# Reshaping a helical minibinder against a Microbacteriaceae nucleotidyltransferase

The starting design is a helical minibinder of 75 residues, and it has no reliably modelled position on its target, a nucleotidyltransferase from Microbacteriaceae. Every structure and binding outcome here is a prediction, with no experimental measurement behind it.

Target sequence, possibly a single domain of the enzyme: MTTLIEPDIVALWLVDEVPVRLVWRGERWRASDVPTRIGSRPEDLWHPALTHPVEPWTGWRLQATSARGETLMFEVRQAGDGAWHLLRAFD

Starting binder: SELKRRFLLITEAIERIETRAEADALMDEALDMADEIRDEYERNGFSSRIAAMVMNYLVAKLALRGQIALAVKEN

A model of the two together, with the target as the first chain:
Amino acid sequence: MTTLIEPDIVALWLVDEVPVRLVWRGERWRASDVPTRIGSRPEDLWHPALTHPVEPWTGWRLQATSARGETLMFEVRQAGDGAWHLLRAFD
Amino acid sequence: SELKRRFLLITEAIERIETRAEADALMDEALDMADEIRDEYERNGFSSRIAAMVMNYLVAKLALRGQIALAVKEN
């Protein structure tokens, strides 16, 4: 097995189950919009048109601003071990 | 070391969180400690990516404990 590049890990701090802060690539970011949940819903796992079960997952989309003033959109997903992984970061 | 002592003090303080303001202040302190740990790893020859991963892991553990403590207190 050749070396695989791990997805970026994001440390996510939630208040009342809503993300307010994150750490990514060793930098601090603060949520600067109202985060939205993304991911599978329980009813999506039971749809009869699916040819195989959909893996359940939970995630968030949020805008966050770093201490240096850079603002990005983050989409993050919670992995099976409870850690948050970055799906994408964009302007 | 001093960084280990700070980590233990922060983990103990997490158990006593009663308000969101306390959680925010403790998060700032935890982030300051994590910055120092990242810098120590870089000084010891680890890549910036590895140092950032260690920082992210430690902060994520502390964040989870803080969320649990607040949920117990603020039902």

Each candidate is compared with the parent sequence, the best design up to that point. All substitutions are in the binder, and target residues are always identified as such.

## Ala60Ser

Ala60 lies in helix 3 and has no assignable partner. Giving it a hydroxyl is predicted to impair binding. The candidate also lacks a dependable pose, so contacts offer no explanation.

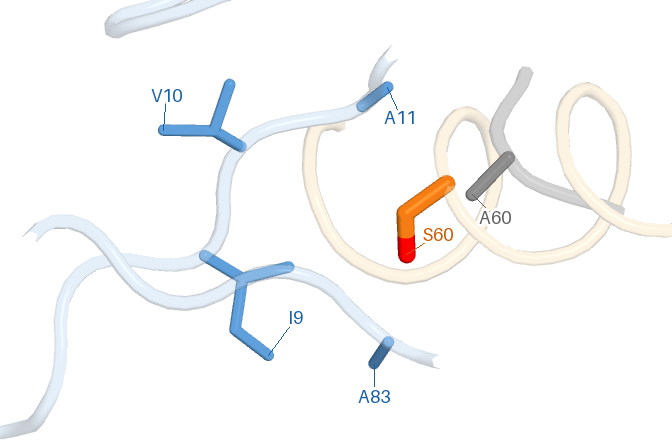
Ala60Ser, with the old side chain gray, the new one orange, and target Ile9, Val10, Ala11 and Ala83 blue. Each close-up shows one of several predicted models, with close polar atoms joined by dashes; the discussion ignores those that don't recur across predictions.

## Ala52Tyr + Ala63Ser

These helix 3 alanines, also without known contacts, become a large aromatic and a small polar residue. The predicted effect is negative. Placement remains uncertain, and neither substitution can be singled out.

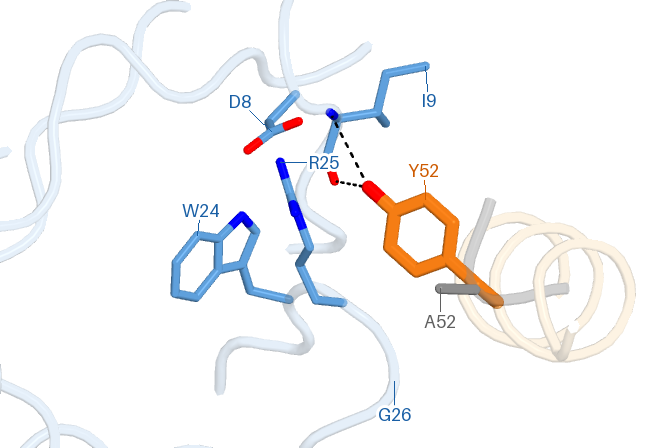
Ala52Tyr with target Asp8, Ile9, Trp24, Arg25 and Gly26.

## Arg38Lys

In helix 2, Arg38 has no established partner, and lysine retains its charge while giving up the guanidinium group. This is predicted to impair binding, with no trustworthy interface to show why.

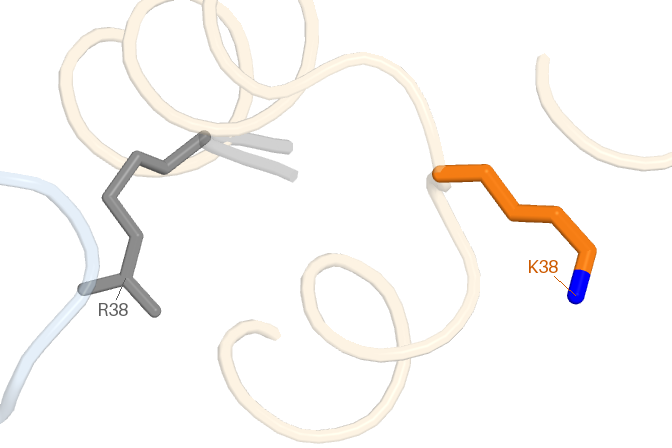
Arg38Lys, with the old binder laid onto the new pose and no target residue close enough to draw.

## Leu31Asn

Leu31, another helix 2 residue without defined contacts, becomes a polar amide. Predicted binding worsens, and the binder stays unplaced. Asparagine is a poorer helix former, which may contribute.

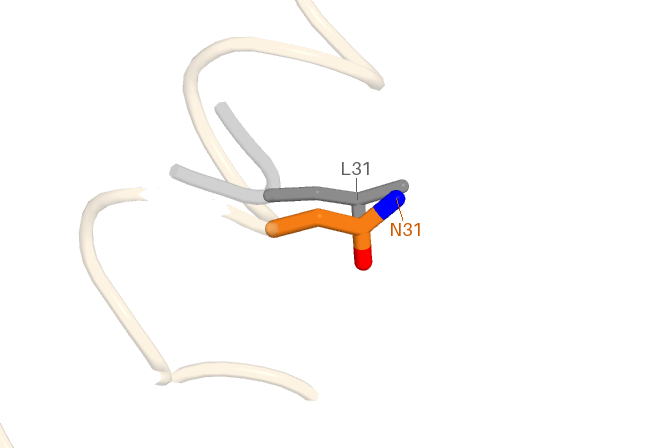
Leu31Asn, with the old binder laid onto the new pose and no target residue within drawing range.

## Asp35Glu + Ala60Ser

The parent sequence is still the starting design, so neither Asp35 in helix 2 nor Ala60 has a known partner. Together, the substitutions are predicted to improve binding, and both are carried forward.

A credible pose now emerges. Glu35 packs against target Arg28 and forms a salt bridge with it, while Ser60 rests on target Ala11. Since Ala60Ser alone is unfavorable, the extra reach of glutamate probably matters, though it may work only in combination with the serine.

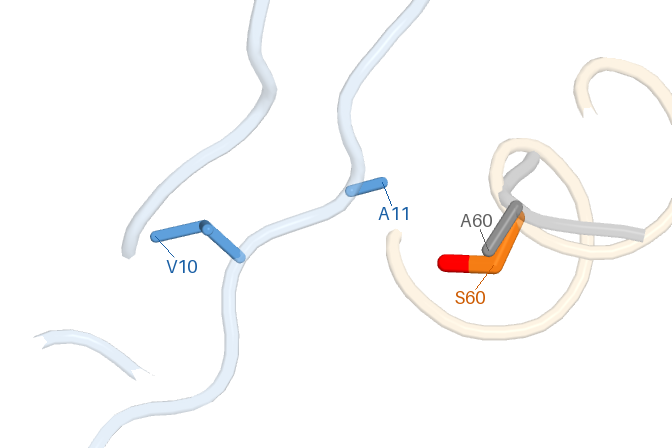
Ala60Ser with target Val10 and Ala11.

## Thr11Glu

Thr11 sits in helix 1 and makes no persistent contact with the target. Placing an acid here has a negative predicted effect. The pose becomes uncertain, which no lost contact explains; an indirect effect on the binder's fold is possible.

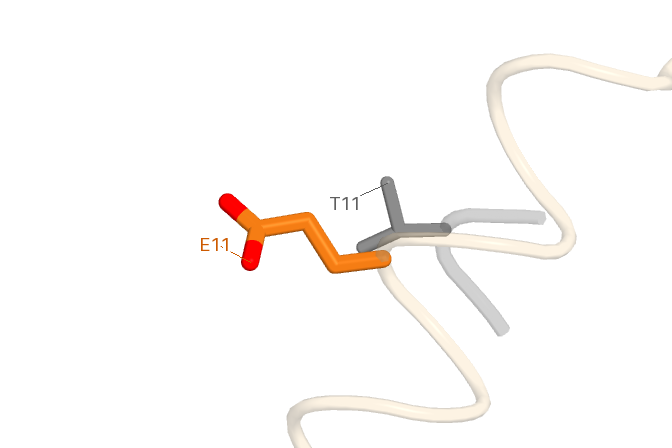
Thr11Glu laid onto the earlier pose, with no target residue near enough to show.

## Arg20Gln + Ile68Arg

Arg20 in helix 2 lies against target Val15, whereas Ile68 in helix 3 has no lasting partner. The pair is predicted to improve binding greatly and joins the parent sequence.

Gln20 keeps the contact with target Val15, and Arg68 hydrogen bonds to the backbone of target Asp81. Elsewhere in helix 3, Asn56 gains a hydrogen bond to the backbone of target Gly26, Leu64 meets target Gly82, and Gln67 meets target Trp13. Binder Glu74 also no longer sits near the like charge of target Asp16. The whole helix seems better seated, although the credit cannot be divided between the substitutions.

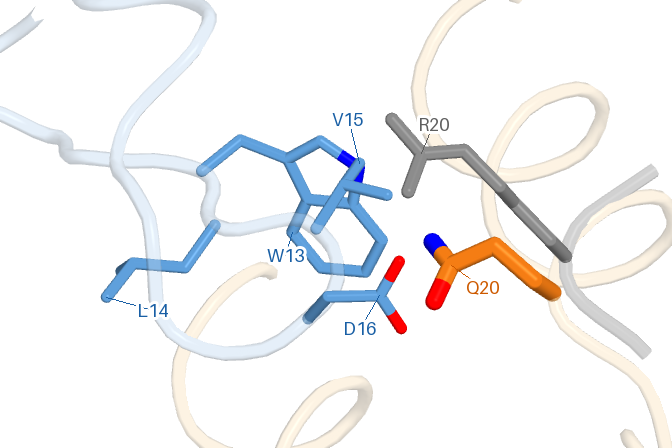
Arg20Gln, with the old binder laid onto the new pose, beside target Trp13, Leu14, Val15 and Asp16.

## Glu35Arg + Ala52Gly

Glu35 pairs with target Arg28, and Ala52 packs against target Arg25. Changing both has a strongly negative predicted effect, leaving no reliable pose. Arginine would face another positive charge, while glycine removes a packing methyl and may loosen the helix. Either could be responsible.

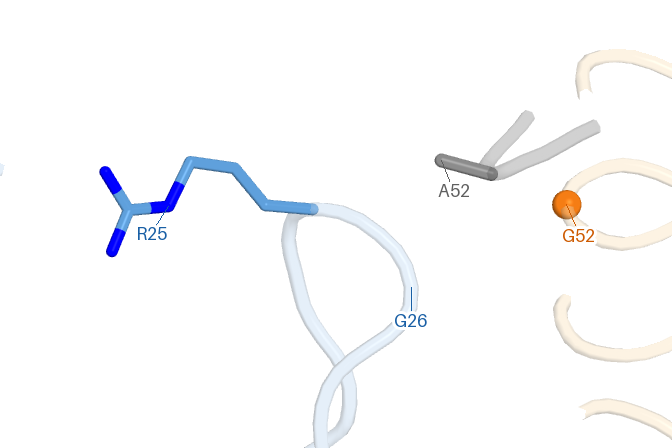
Ala52Gly laid onto the earlier pose, with target Arg25 and Gly26.

## Gly66Asp + Arg68His

Gly66 in helix 3 only grazes target Trp13, and Arg68 bonds to the backbone of target Asp81. This candidate is predicted to impair binding severely, and its placement is unresolved. Histidine may be too short for that bond, and aspartate may be unwelcome beside the indole ring, but the pair cannot distinguish these possibilities.

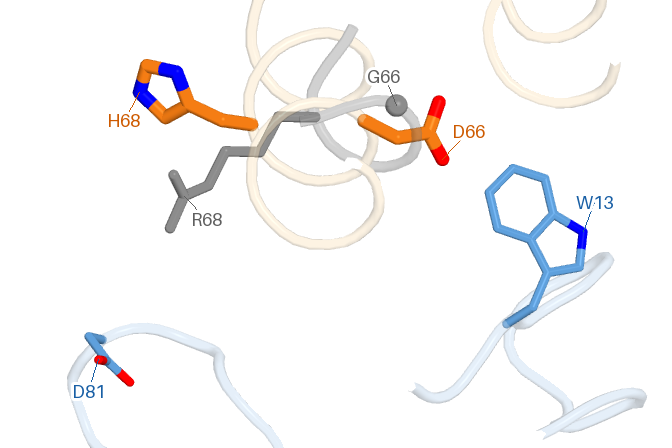
Gly66Asp + Arg68His with target Trp13 and Asp81.

## Asp24Glu

From helix 2, Asp24 hydrogen bonds to target Trp13. Lengthening it by one methylene causes a large drop in predicted binding, and the model no longer settles on a pose. With charge unchanged, geometry is the likely issue: aspartate presumably holds its carboxylate at a distance that suits the indole NH.

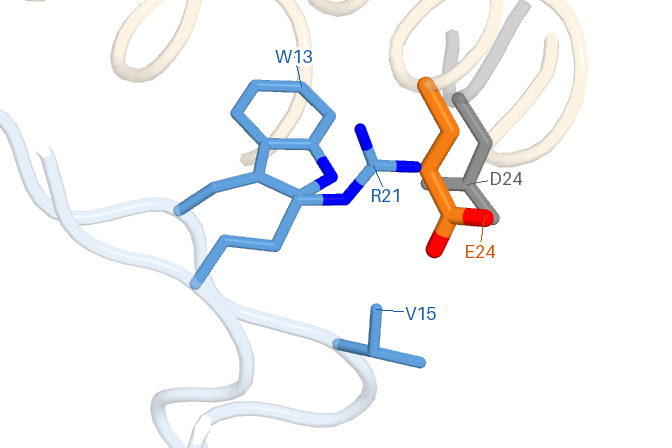
Asp24Glu laid onto the earlier pose, with target Trp13, Val15 and Arg21.

## Leu31Ala

In the current parent sequence, Leu31 leans against target Arg28. Trimming it to alanine is predicted to impair binding sharply, and the docked arrangement becomes doubtful. Leucine probably supports the arginine's aliphatic stem, something a methyl group could hardly do.

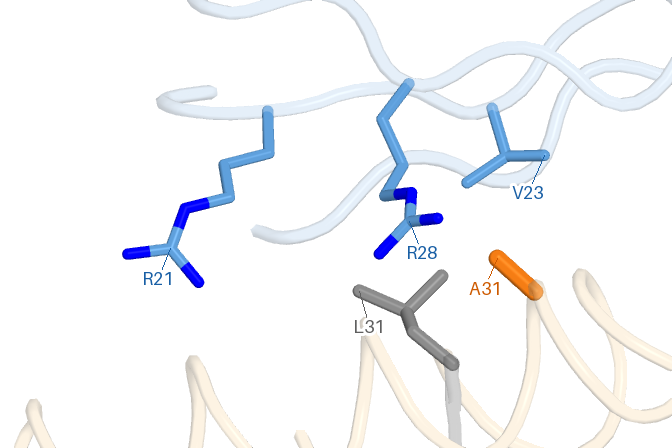
Leu31Ala with target Arg21, Val23 and Arg28.

## Gly66Asp

Here only Gly66, with its glancing contact to target Trp13, is replaced. The predicted effect is strongly negative, and no dependable pose remains. Aspartate is therefore enough to produce a loss like that of the earlier pair, perhaps by forcing bulk and charge into a tight spot beside the ring.

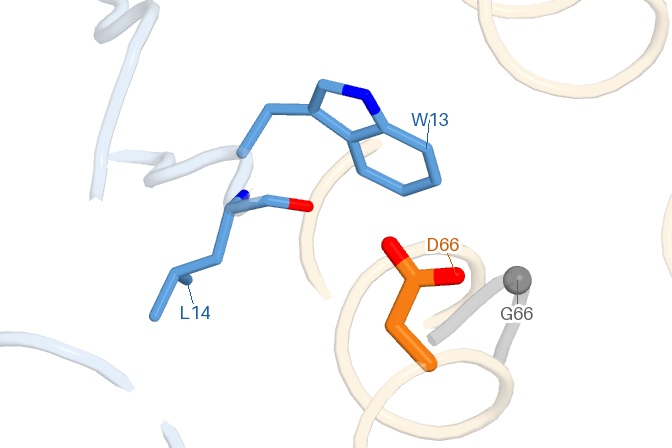
Gly66Asp laid onto the earlier pose, with target Trp13 and Leu14.

## Ala23Leu + Leu64Arg

Ala23 in helix 2 sits against target Trp13, and Leu64 covers target Gly82 and Ala83. Enlarging both is predicted to impair binding substantially.

Arg64 keeps the same partners, but Leu23 only brushes target Trp13, and binder Gln67 loses its packing against target Trp13 and Leu14. A larger residue at 23 may prop the surfaces apart, though the arginine could share the blame.

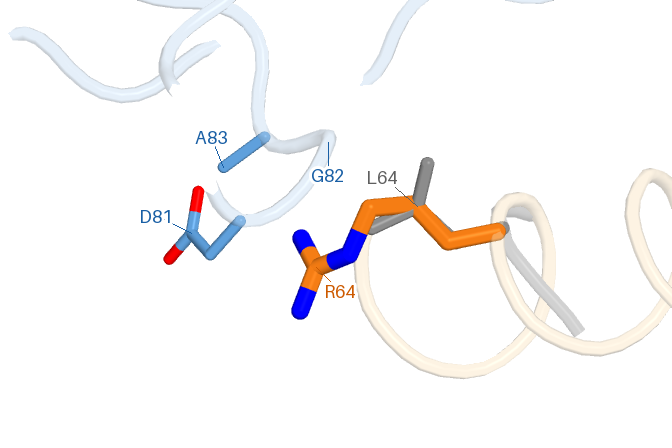
Leu64Arg with target Asp81, Gly82 and Ala83.

## Glu35Lys

This substitution reverses the charge of Glu35, the salt-bridge partner of target Arg28. Predicted binding falls steeply, and the binder cannot be placed with confidence. Repulsion probably replaces attraction, consistent with the Glu35Arg candidate. The original aspartate gives no firm pose either, suggesting that reach matters alongside charge.

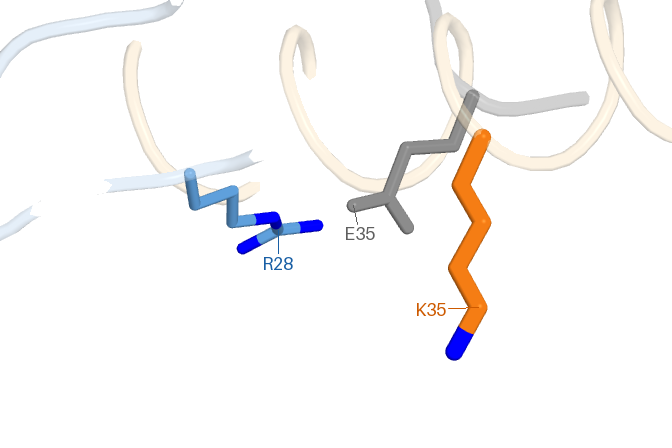
Glu35Lys laid onto the earlier pose, with target Arg28.

## Arg68Asp

Arg68, hydrogen bonded to the backbone of target Asp81, becomes a short acid. The predicted effect is large and negative, with no convincing pose. Aspartate cannot donate that bond and may repel the target's carboxylate. Because an earlier parent sequence docks with isoleucine here, the missing bond is probably not the whole explanation.

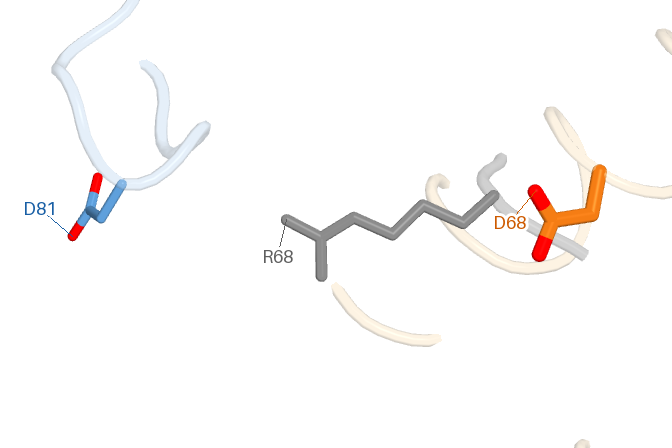
Arg68Asp with target Asp81.

## Asn56Asp

Asn56 hydrogen bonds to the backbone of target Gly26. Exchanging its amide for a carboxylate is predicted to improve binding greatly, and the substitution is kept.

Asp56 bonds to the backbone of both Arg25 and Gly26 in the target, and packs against target Trp24. The likely reason is that this loop presents backbone NH groups, which a charged pair of acceptor oxygens satisfies better than an amide of similar size.

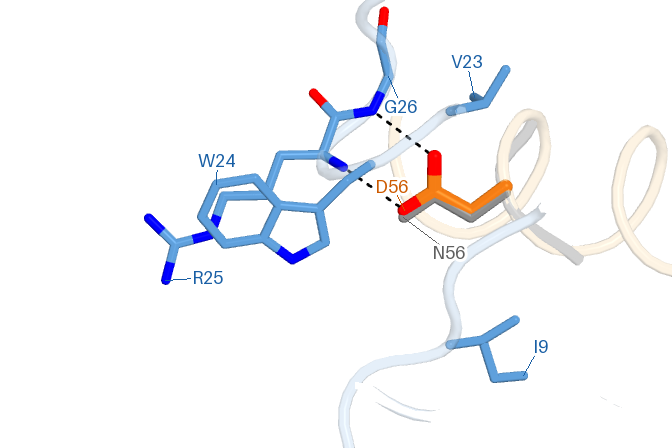
Asn56Asp with target Ile9, Val23, Trp24, Arg25 and Gly26.

## The resulting design

The best design overall carries Arg20Gln + Asp35Glu + Asn56Asp + Ala60Ser + Ile68Arg. It is predicted to bind far better than the start, through a confidently modelled interface formed by helices 2 and 3.

Final binder: SELKRRFLLITEAIERIETQAEADALMDEALDMAEEIRDEYERNGFSSRIAAMVMDYLVSKLALRGQRALAVKEN

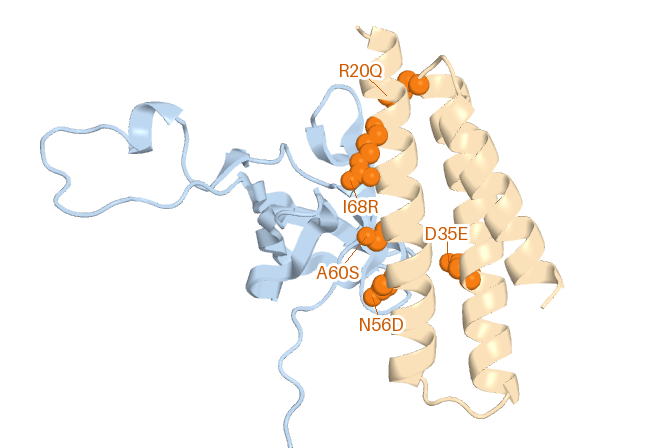
The final complex, with the target pale blue, the binder pale orange, and side chains that differ from the start as orange spheres.

## What this target wants from a binder

The predictions favor acids facing the target's strand arginines. Binder Glu35 and Asp32 pair with target Arg28, which binder Leu31 also packs against, while binder Asp28 pairs with target Arg21. Position 35 appears to need a long acid, and 31 a sizeable hydrophobe.

Around target Trp13, the models favor a close fit: a short acid at binder position 24, small residues at 23 and 66, and packing from binder Met27, Ala63 and Gln67. Binder Met55, Val59 and Ser60 cover the nonpolar patch of target Ala11 and Val23, although those contacts are largely untested individually.

The target's loops offer backbone hydrogen bonds. Aspartate at binder position 56 suits target Arg25 and Gly26, with binder Arg38 also bonding to the latter, and a long donor at 68 reaches target Asp81.

The predictions argue against positive charge at binder position 35, aspartate at 66 or 68, lengthening Asp24 and shrinking Leu31. Acids appear useful where their length and partner match, rather than everywhere on this surface.